The target is a DUF5050 domain-containing protein from Lachnospiraceae.

Target sequence, possibly a single domain of the protein: MDALILTSKISFDGENIFYKNRQSVLTRYNVSRGETTLYENIIARDFCMDEQSIYYVSRTDGGGVYSCDKDGNNKKLIGNVPAMSVTCDADNIYVLAGESGKEIVFSKSGW

Starting nanobody sequence: DVQLQASGGGSVQAGGSLRLSCVASQNIFEYMILGWYRQVPGSQRERVALIFGELIVYAGSVEGRFTISRDNAKNSIYLQMNNLKPEDSAVYYCRATIDGEYWGQGTQVTVSS

Predicted structure:
């Protein structure tokens, strides 16, 4: 059992469950079909979602905070910051910086 | 490799209750997607309930009547089925999603009018 998995977020949009698997790969599980899809190029420390997008803290690509659509396409760098966690509301993405615990705010419209 | 053994089915009159059990051959953990599906002959299996960490999802037709739970110490998943209706008659299968998909052998539930 991996303690990081026990604290990982789970997002459910009524059709798919989004989570990190035991290798920190973003994973989608369709509840109706019982099908699992791995986002093999998204290895994340943390993630969150809104209705259109996934926002994640990457463990690869030199780190950083990224967005993509719900299929994992249209990847964009939001901020090149060492981060531990990410969450969002309607307008903003909130990132907890690594060592300091400082909150950094990115506008969803500003990248 | 995970083996799942489902049990607790039987015959009951409408309005009655049954509790299904599913025992896994290995420990079950919070990172597993665990669930119950059911199948009527000639139809595809349909999701009845699943549990994944704190997330629980039910089919609309059973919400409020069925309760999924787990007991990690006993490697077991349960489905408490209350206020049973004839349309709940089916073979019930437990399922676990880990690095692969694992199914129990099924247990028959028959609800008579």
């Amino acid at each position: 059992m991996d303690a990081l998995i026990l604290t990982s977020k789970i997002s459910f949009d009524g059709e798919n469950i989004f989570y990190k698997n035991r290798q920190s790969v973003l994973t989608r599980y369709n509840v109706s079909r019982g099908e699992t899809t791995l986002y093999e190029n998204i290895i994340a420390r943390d993630f969150c979602m809104d209705e259109q997008s996934i926002y994640y803290v990457s463990r690869t690509d030199g780190g950083g905070v990224y967005s993509c659509d719900k299929d994992g396409n249209n990847k964009k760098l939001i901020g090149n910051v060492p981060a531990m966690s990410v969450t969002c509301d309607a307008d903003n993405i909130y990132v907890l910086a690594g060592e300091s615990g400082k909150e950094i705010v990115f506008s969803k419209s500003g990248w | 490799d995970v083996q799942l053994q489902a049990s607790g089915g039987g015959s009951v009159q409408a309005g009655g209750s049954l509790r299904l059990s599913c025992v896994a051959s290995q420990n079950i953990f919070e990172y597993m997607i665990l669930g119950w599906y059911r199948q009527v002959p000639g139809s595809q299996r349909e999701r009845v309930a699943l549990i994944f960490g704190e997330l629980i999802v039910y089919a609309g037709s059973v919400e409020g009547r069925f309760t999924i739970s787990r007991d990690n110490a006993k490697n077991s998943i349960y489905l408490q089925m209350n206020n049973l209706k004839p349309e709940d008659s089916a073979v019930y299968y437990c399922r676990a999603t880990i690095d692969g998909e694992y199914w129990g052998q099924g247990t028959q539930v028959t609800v008579s009018s």

All structures and binding effects here are predicted by a model, and experiments might show otherwise.

Trial 1 makes I33L in CDR1, and computed binding goes down sharply against the template, meaning the best design so far, here the starting nanobody. Binder I33 rests against target Y19 and Y29, whereas the leucine variant cannot be placed reliably on the target. Leucine has the same volume but branches farther from the backbone, so shape probably matters against these rings.

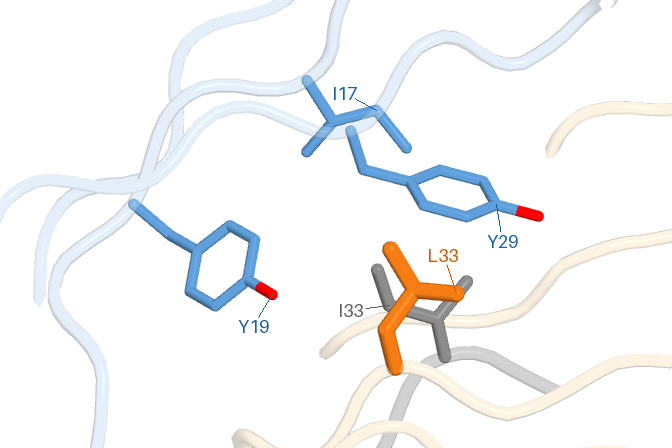
I33L beside target I17, Y19 and Y29, with the old side chain in gray, the new one in orange and target residues in blue. Here and below, any dashes link polar atoms that lie close in one sampled model; a bond that most other predictions lack is treated as absent in the text.

Trial 2, V57I in CDR2, is predicted to be neutral, so the template stays. Valine touches target F12, and the longer isoleucine also reaches target I17. Elsewhere, binder R95 gains contact with target Y29, while binder R47 loses its hydrogen bond to the backbone of target V31. These changes may offset each other.

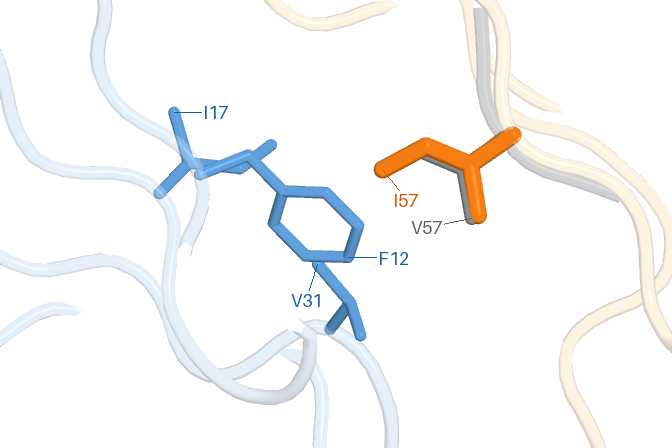
V57I with target F12, I17 and V31.

Trial 3 combines E30L+Y31E+L50K for a large predicted loss. In the template's CDR1, E30 touches target L6 and Y31 lies against target I5 and R22, while L50 in CDR2 meets target I17 and V31. The variant has no dependable binding mode. Placing a charged lysine against hydrocarbon could be costly, as could removing the tyrosine ring, but the effects cannot be separated.

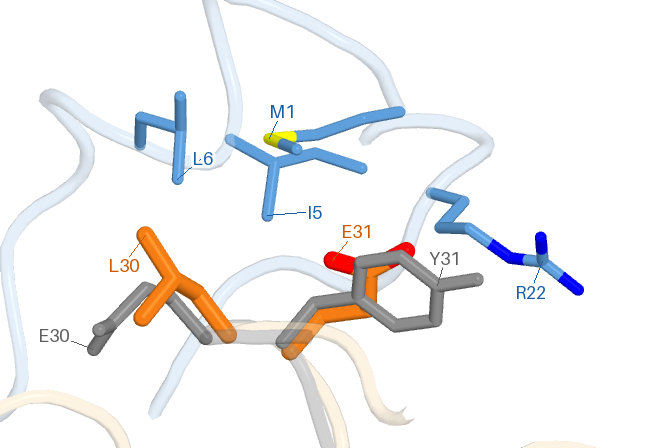
Y31E and E30L near target M1, I5, L6 and R22, with the variant overlaid on the earlier design's pose.

With T97D in CDR3, trial 4 leaves computed binding about level, and the mutation is not kept. Aspartate sits against target Y29 as threonine does, although binder R95 loses its hydrogen bond to that tyrosine. The site seems to tolerate either small polar side chain.

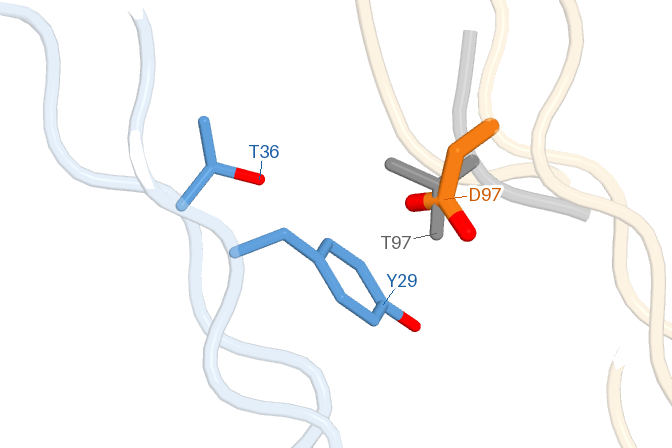
T97D with target Y29 and T36.

In trial 5, I33V+F52W+T97D, the modelled interface deteriorates greatly. Binder F52 in CDR2 normally nestles among target I10, I17 and Y19, sharing that tyrosine with binder I33. Tryptophan adds bulk and valine removes a carbon, and no convincing complex emerges. Since T97D alone is neutral, suspicion falls on the hydrophobic substitutions.

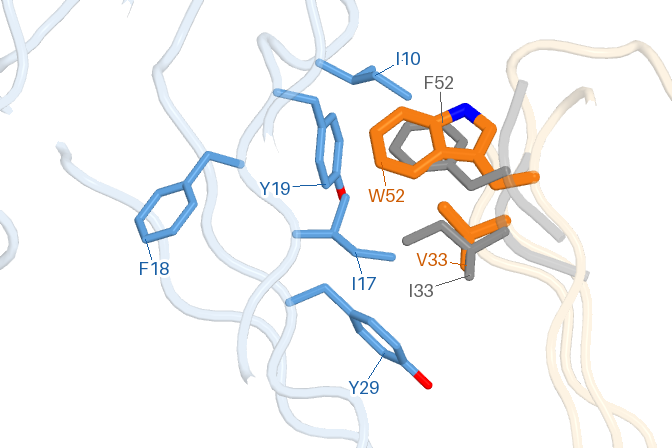
F52W and I33V among target I10, I17, F18, Y19 and Y29.

Trial 6 tries F52L alone and comes out far behind in the prediction. Leucine is still hydrophobic, but it lacks the broad ring that meets target I10, I17 and Y19. It may fill this space too poorly, though the variant's position is too uncertain to confirm that.

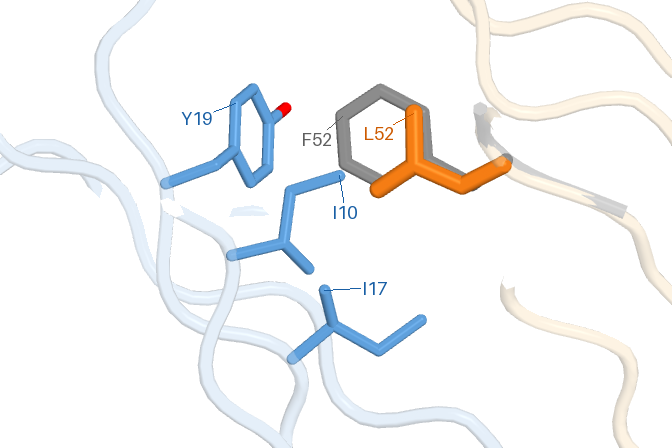
F52L with target I10, I17 and Y19.

Trial 7, L55P+D99S+E101G, is predicted to be strongly deleterious. Binder L55 in CDR2 covers target F12 and I17. In CDR3, D99 forms a salt bridge with target R22, and E101 only grazes target Y29, G34 and T36. Proline restricts the backbone, serine removes the bridging charge and glycine adds flexibility. Any of these could contribute, and there is no trustworthy structure to help decide.

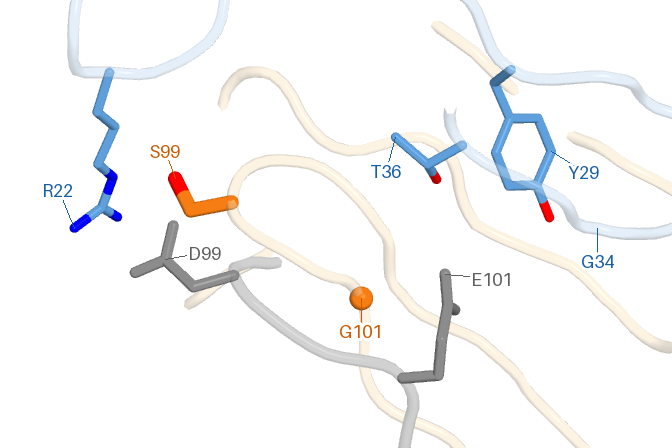
D99S and E101G with target R22, Y29, G34 and T36.

L55I follows in trial 8, and computed binding falls steeply. Leucine fits against target F12 and I17, but with its isomer the binder finds no clear placement. This reverses the swap made at binder position 33, and together they suggest that each site has its own preferred branching.

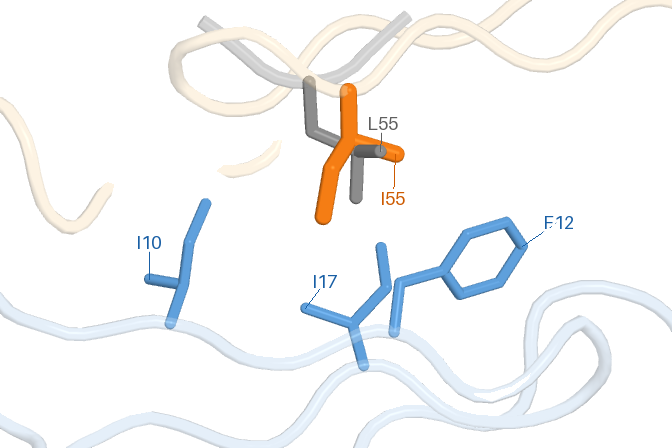
L55I beside target I10, F12 and I17.

Trial 9 introduces F52Y, a heavy predicted loss. The ring that contacts target I10, I17 and Y19 gains only a hydroxyl, yet the complex can no longer be modelled with confidence. A snug, largely nonpolar site would explain this along with the leucine and tryptophan variants, since a buried hydroxyl needs both room and a hydrogen-bond partner.

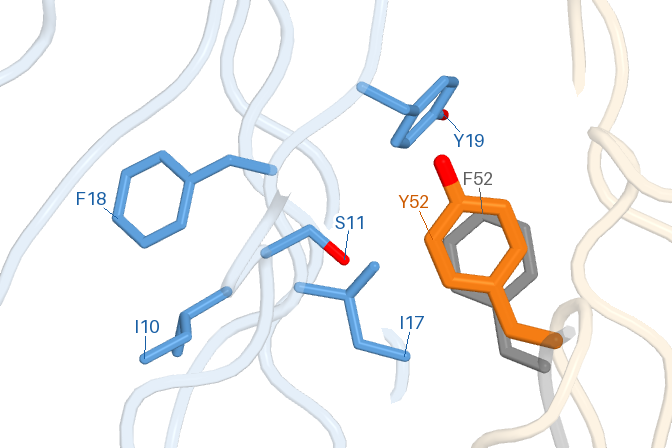
F52Y among target I10, S11, I17, F18 and Y19.

Trial 10, E54D in CDR2, makes no appreciable difference to the prediction and is not adopted. Neither acid holds a steady contact with the target, so shortening the side chain probably disturbs little, even beside the sensitive binder L55.

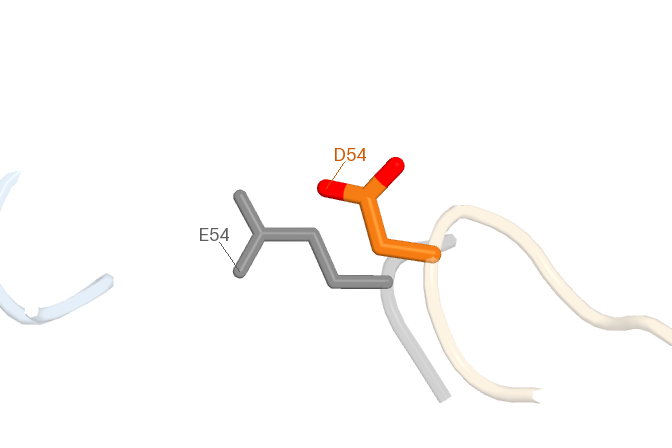
E54D, with no target residue near enough to draw.

In trial 11, I33V on its own sends computed binding far down. Valine keeps isoleucine's branching but offers less surface to target Y19 and Y29, and the variant's placement is unresolved. Taken with I33L, this suggests that both length and branching matter. This mutation could also account for trial 5 by itself, leaving the effect of F52W unknown.

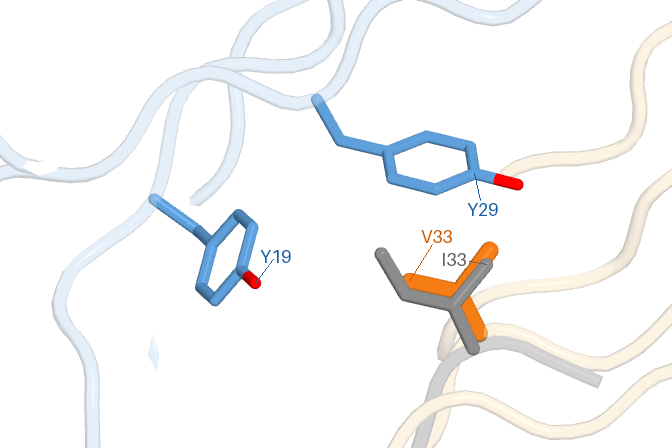
I33V with target Y19 and Y29.

Trial 12 makes L55F, and the modelled interface deteriorates, though less severely than with isoleucine. An aromatic ring might seem a natural partner for target F12 and I17, but no reliable arrangement is found. Leucine's particular shape appears to count for more than hydrophobicity alone. The starting nanobody remains the template.

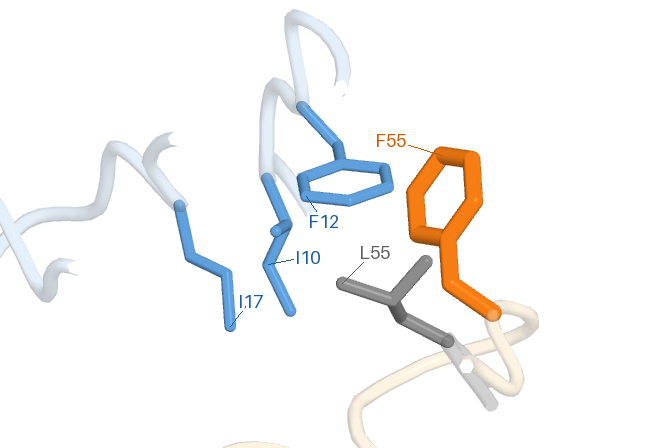
L55F beside target I10, F12 and I17.

Trial 13 changes CDR3 with T97D+I98F+E101T and comes out ahead in the prediction, becoming the template. Binder D97 keeps the contact with target Y29 and adds a hydrogen bond to it, while binder R95 loses its own bond to that residue. Binder I98 and E101 only brush the target, and their replacements make no steady contact. A carboxylate is a good acceptor for a tyrosine hydroxyl, but T97D alone is neutral, so the gain can be credited only to the combination.

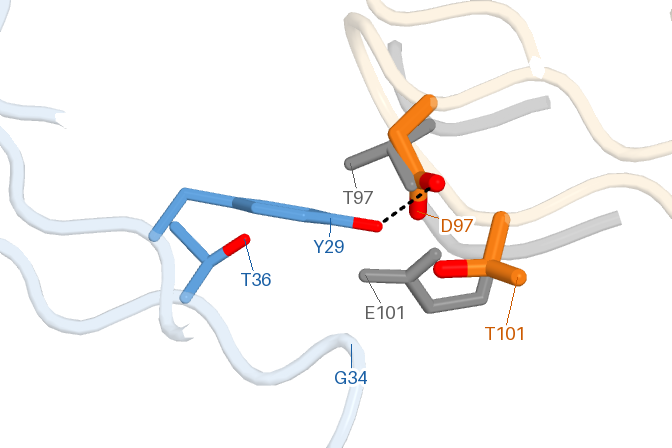
T97D and E101T with target Y29, G34 and T36.

Trial 14 adds I28Y in CDR1, and computed binding goes up, so the mutation is carried forward. Isoleucine has no consistent partner, whereas tyrosine lies against target R22, although binder Y31 gives up a hydrogen bond to that arginine. Aromatic rings pair well with arginine's flat, charged end and its aliphatic stem, which may explain why the exchange pays.

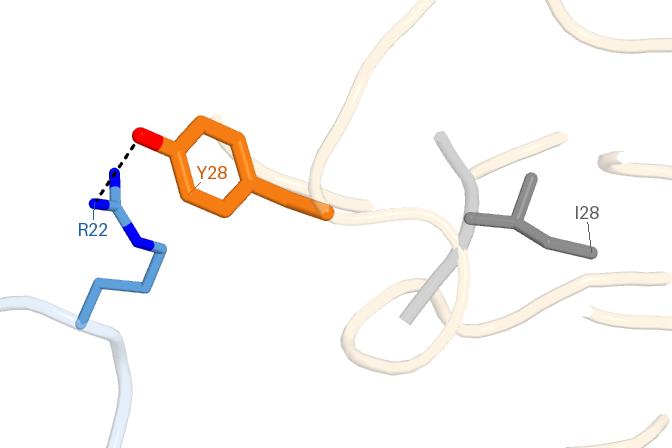
I28Y near target R22, with the old binder overlaid on the new pose.

F98Q, in trial 15, is predicted to be deleterious and is left out. In the current template, binder F98 has come to rest against target R22, which glutamine scarcely reaches. The ring therefore seems useful here, even though it has no steady contact when first introduced. A residue's role can change as the design around it changes.

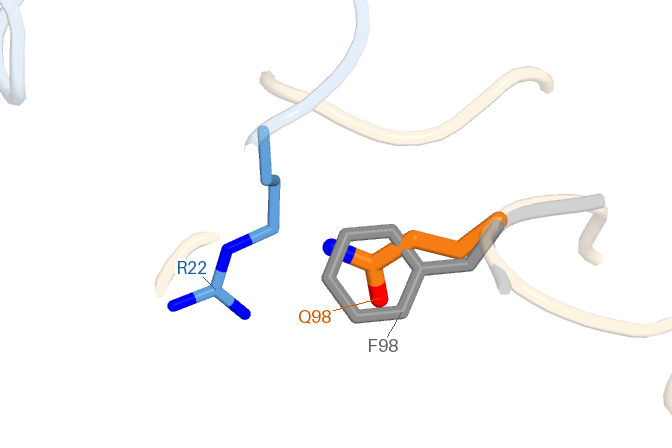
F98Q beside target R22.

Trial 16 applies V57I to the current template, and the modelled interface improves, so isoleucine is kept. Both side chains touch target F12, and the added contact is elsewhere, between binder framework residue R47 and target V31. The extra carbon may subtly alter how the binder sits, but the contacts do not clearly explain why the same mutation is neutral in trial 2.

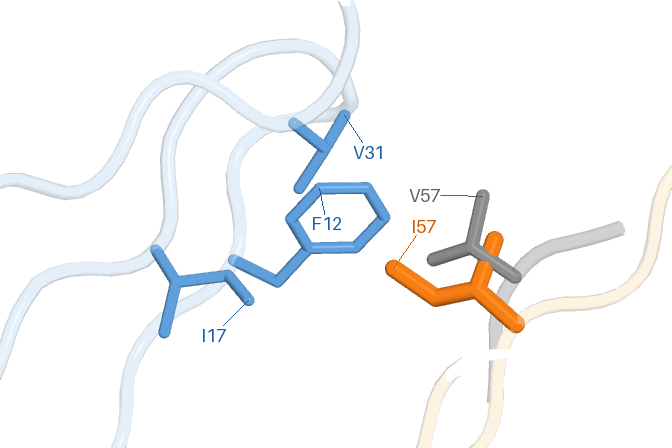
V57I with target F12, I17 and V31.

Trial 17, E30D in CDR1, brings neither a predicted gain nor a loss, and the template keeps glutamate. Binder E30 now leans on target I5, while the shorter aspartate has no lasting contact. That interaction apparently contributes little.

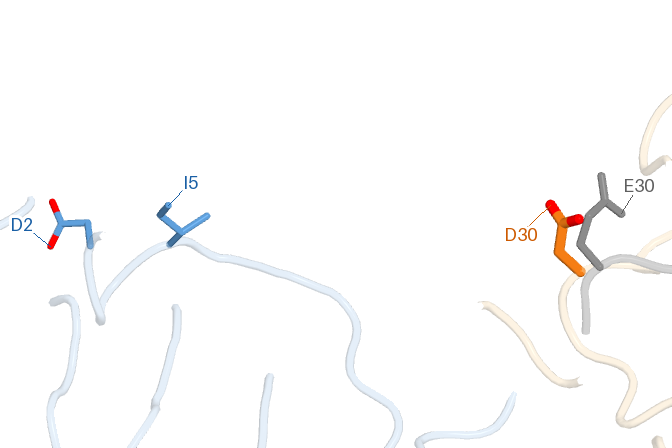
E30D near target D2 and I5.

Trial 18 makes R95F in CDR3, a large predicted loss that is not carried forward. Arginine donates a hydrogen bond to the backbone of target G34, which phenylalanine cannot do. The ring meets target Y29 instead, and the binder shifts. Binder Y37 and D97 gain hydrogen bonds to target Y29 and T36 respectively, and binder L50 reaches target V31. However, binder E30 leaves target I5, binder Y31 leaves target R22, and binder R47 loses its bond to the backbone of target V31. The arginine may thus help hold the whole binder in register.

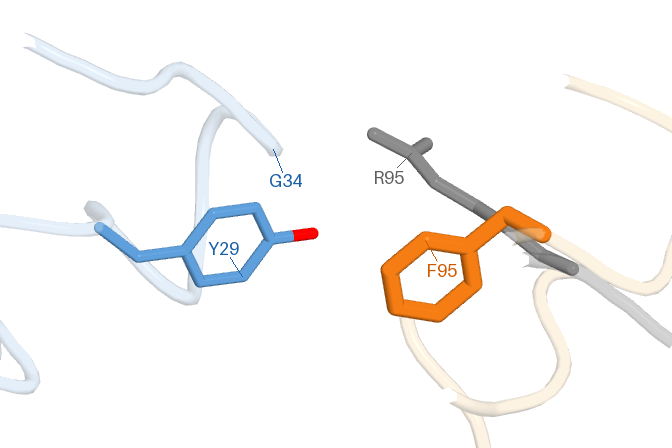
R95F with target Y29 and G34.

The best design overall is that of trial 16, carrying I28Y+V57I+T97D+I98F+E101T. It comes out far ahead of the starting nanobody in the prediction, although its interface is modelled with only moderate confidence.

Final nanobody sequence: DVQLQASGGGSVQAGGSLRLSCVASQNYFEYMILGWYRQVPGSQRERVALIFGELIIYAGSVEGRFTISRDNAKNSIYLQMNNLKPEDSAVYYCRADFDGTYWGQGTQVTVSS

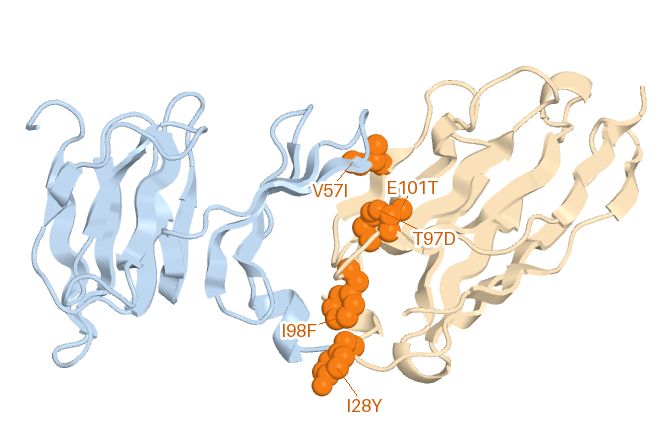
The whole final complex, with the target in pale blue, the binder in pale orange and the side chains that differ from the start as orange spheres.

Against this target, the predictions favor a closely fitted hydrophobic center: binder I33 on target Y19 and Y29, binder F52 among target I10, I17 and Y19, and binder L55 over target I10, F12 and I17. Binder L50 and I57 extend this patch with aliphatic side chains on target I17 and F12 respectively. Around it, they favor aromatic rings at binder positions 28, 31 and 98 against target R22, and a small polar residue at binder position 97 facing target Y29, with aspartate helping as part of the combination with F98 and T101. Binder R47 and R95 supply hydrogen bonds to the target backbone at V31 and G34.

The changes to avoid, according to the predictions, are even conservative substitutions at binder positions 33, 52 and 55, phenylalanine in place of R95, and glutamine in place of F98. Introducing charges at binder positions 31 and 50 is also suspect, though it is tested only in combination. Binder positions 30 and 54 are more forgiving, accepting either acidic side chain with little change in computed binding.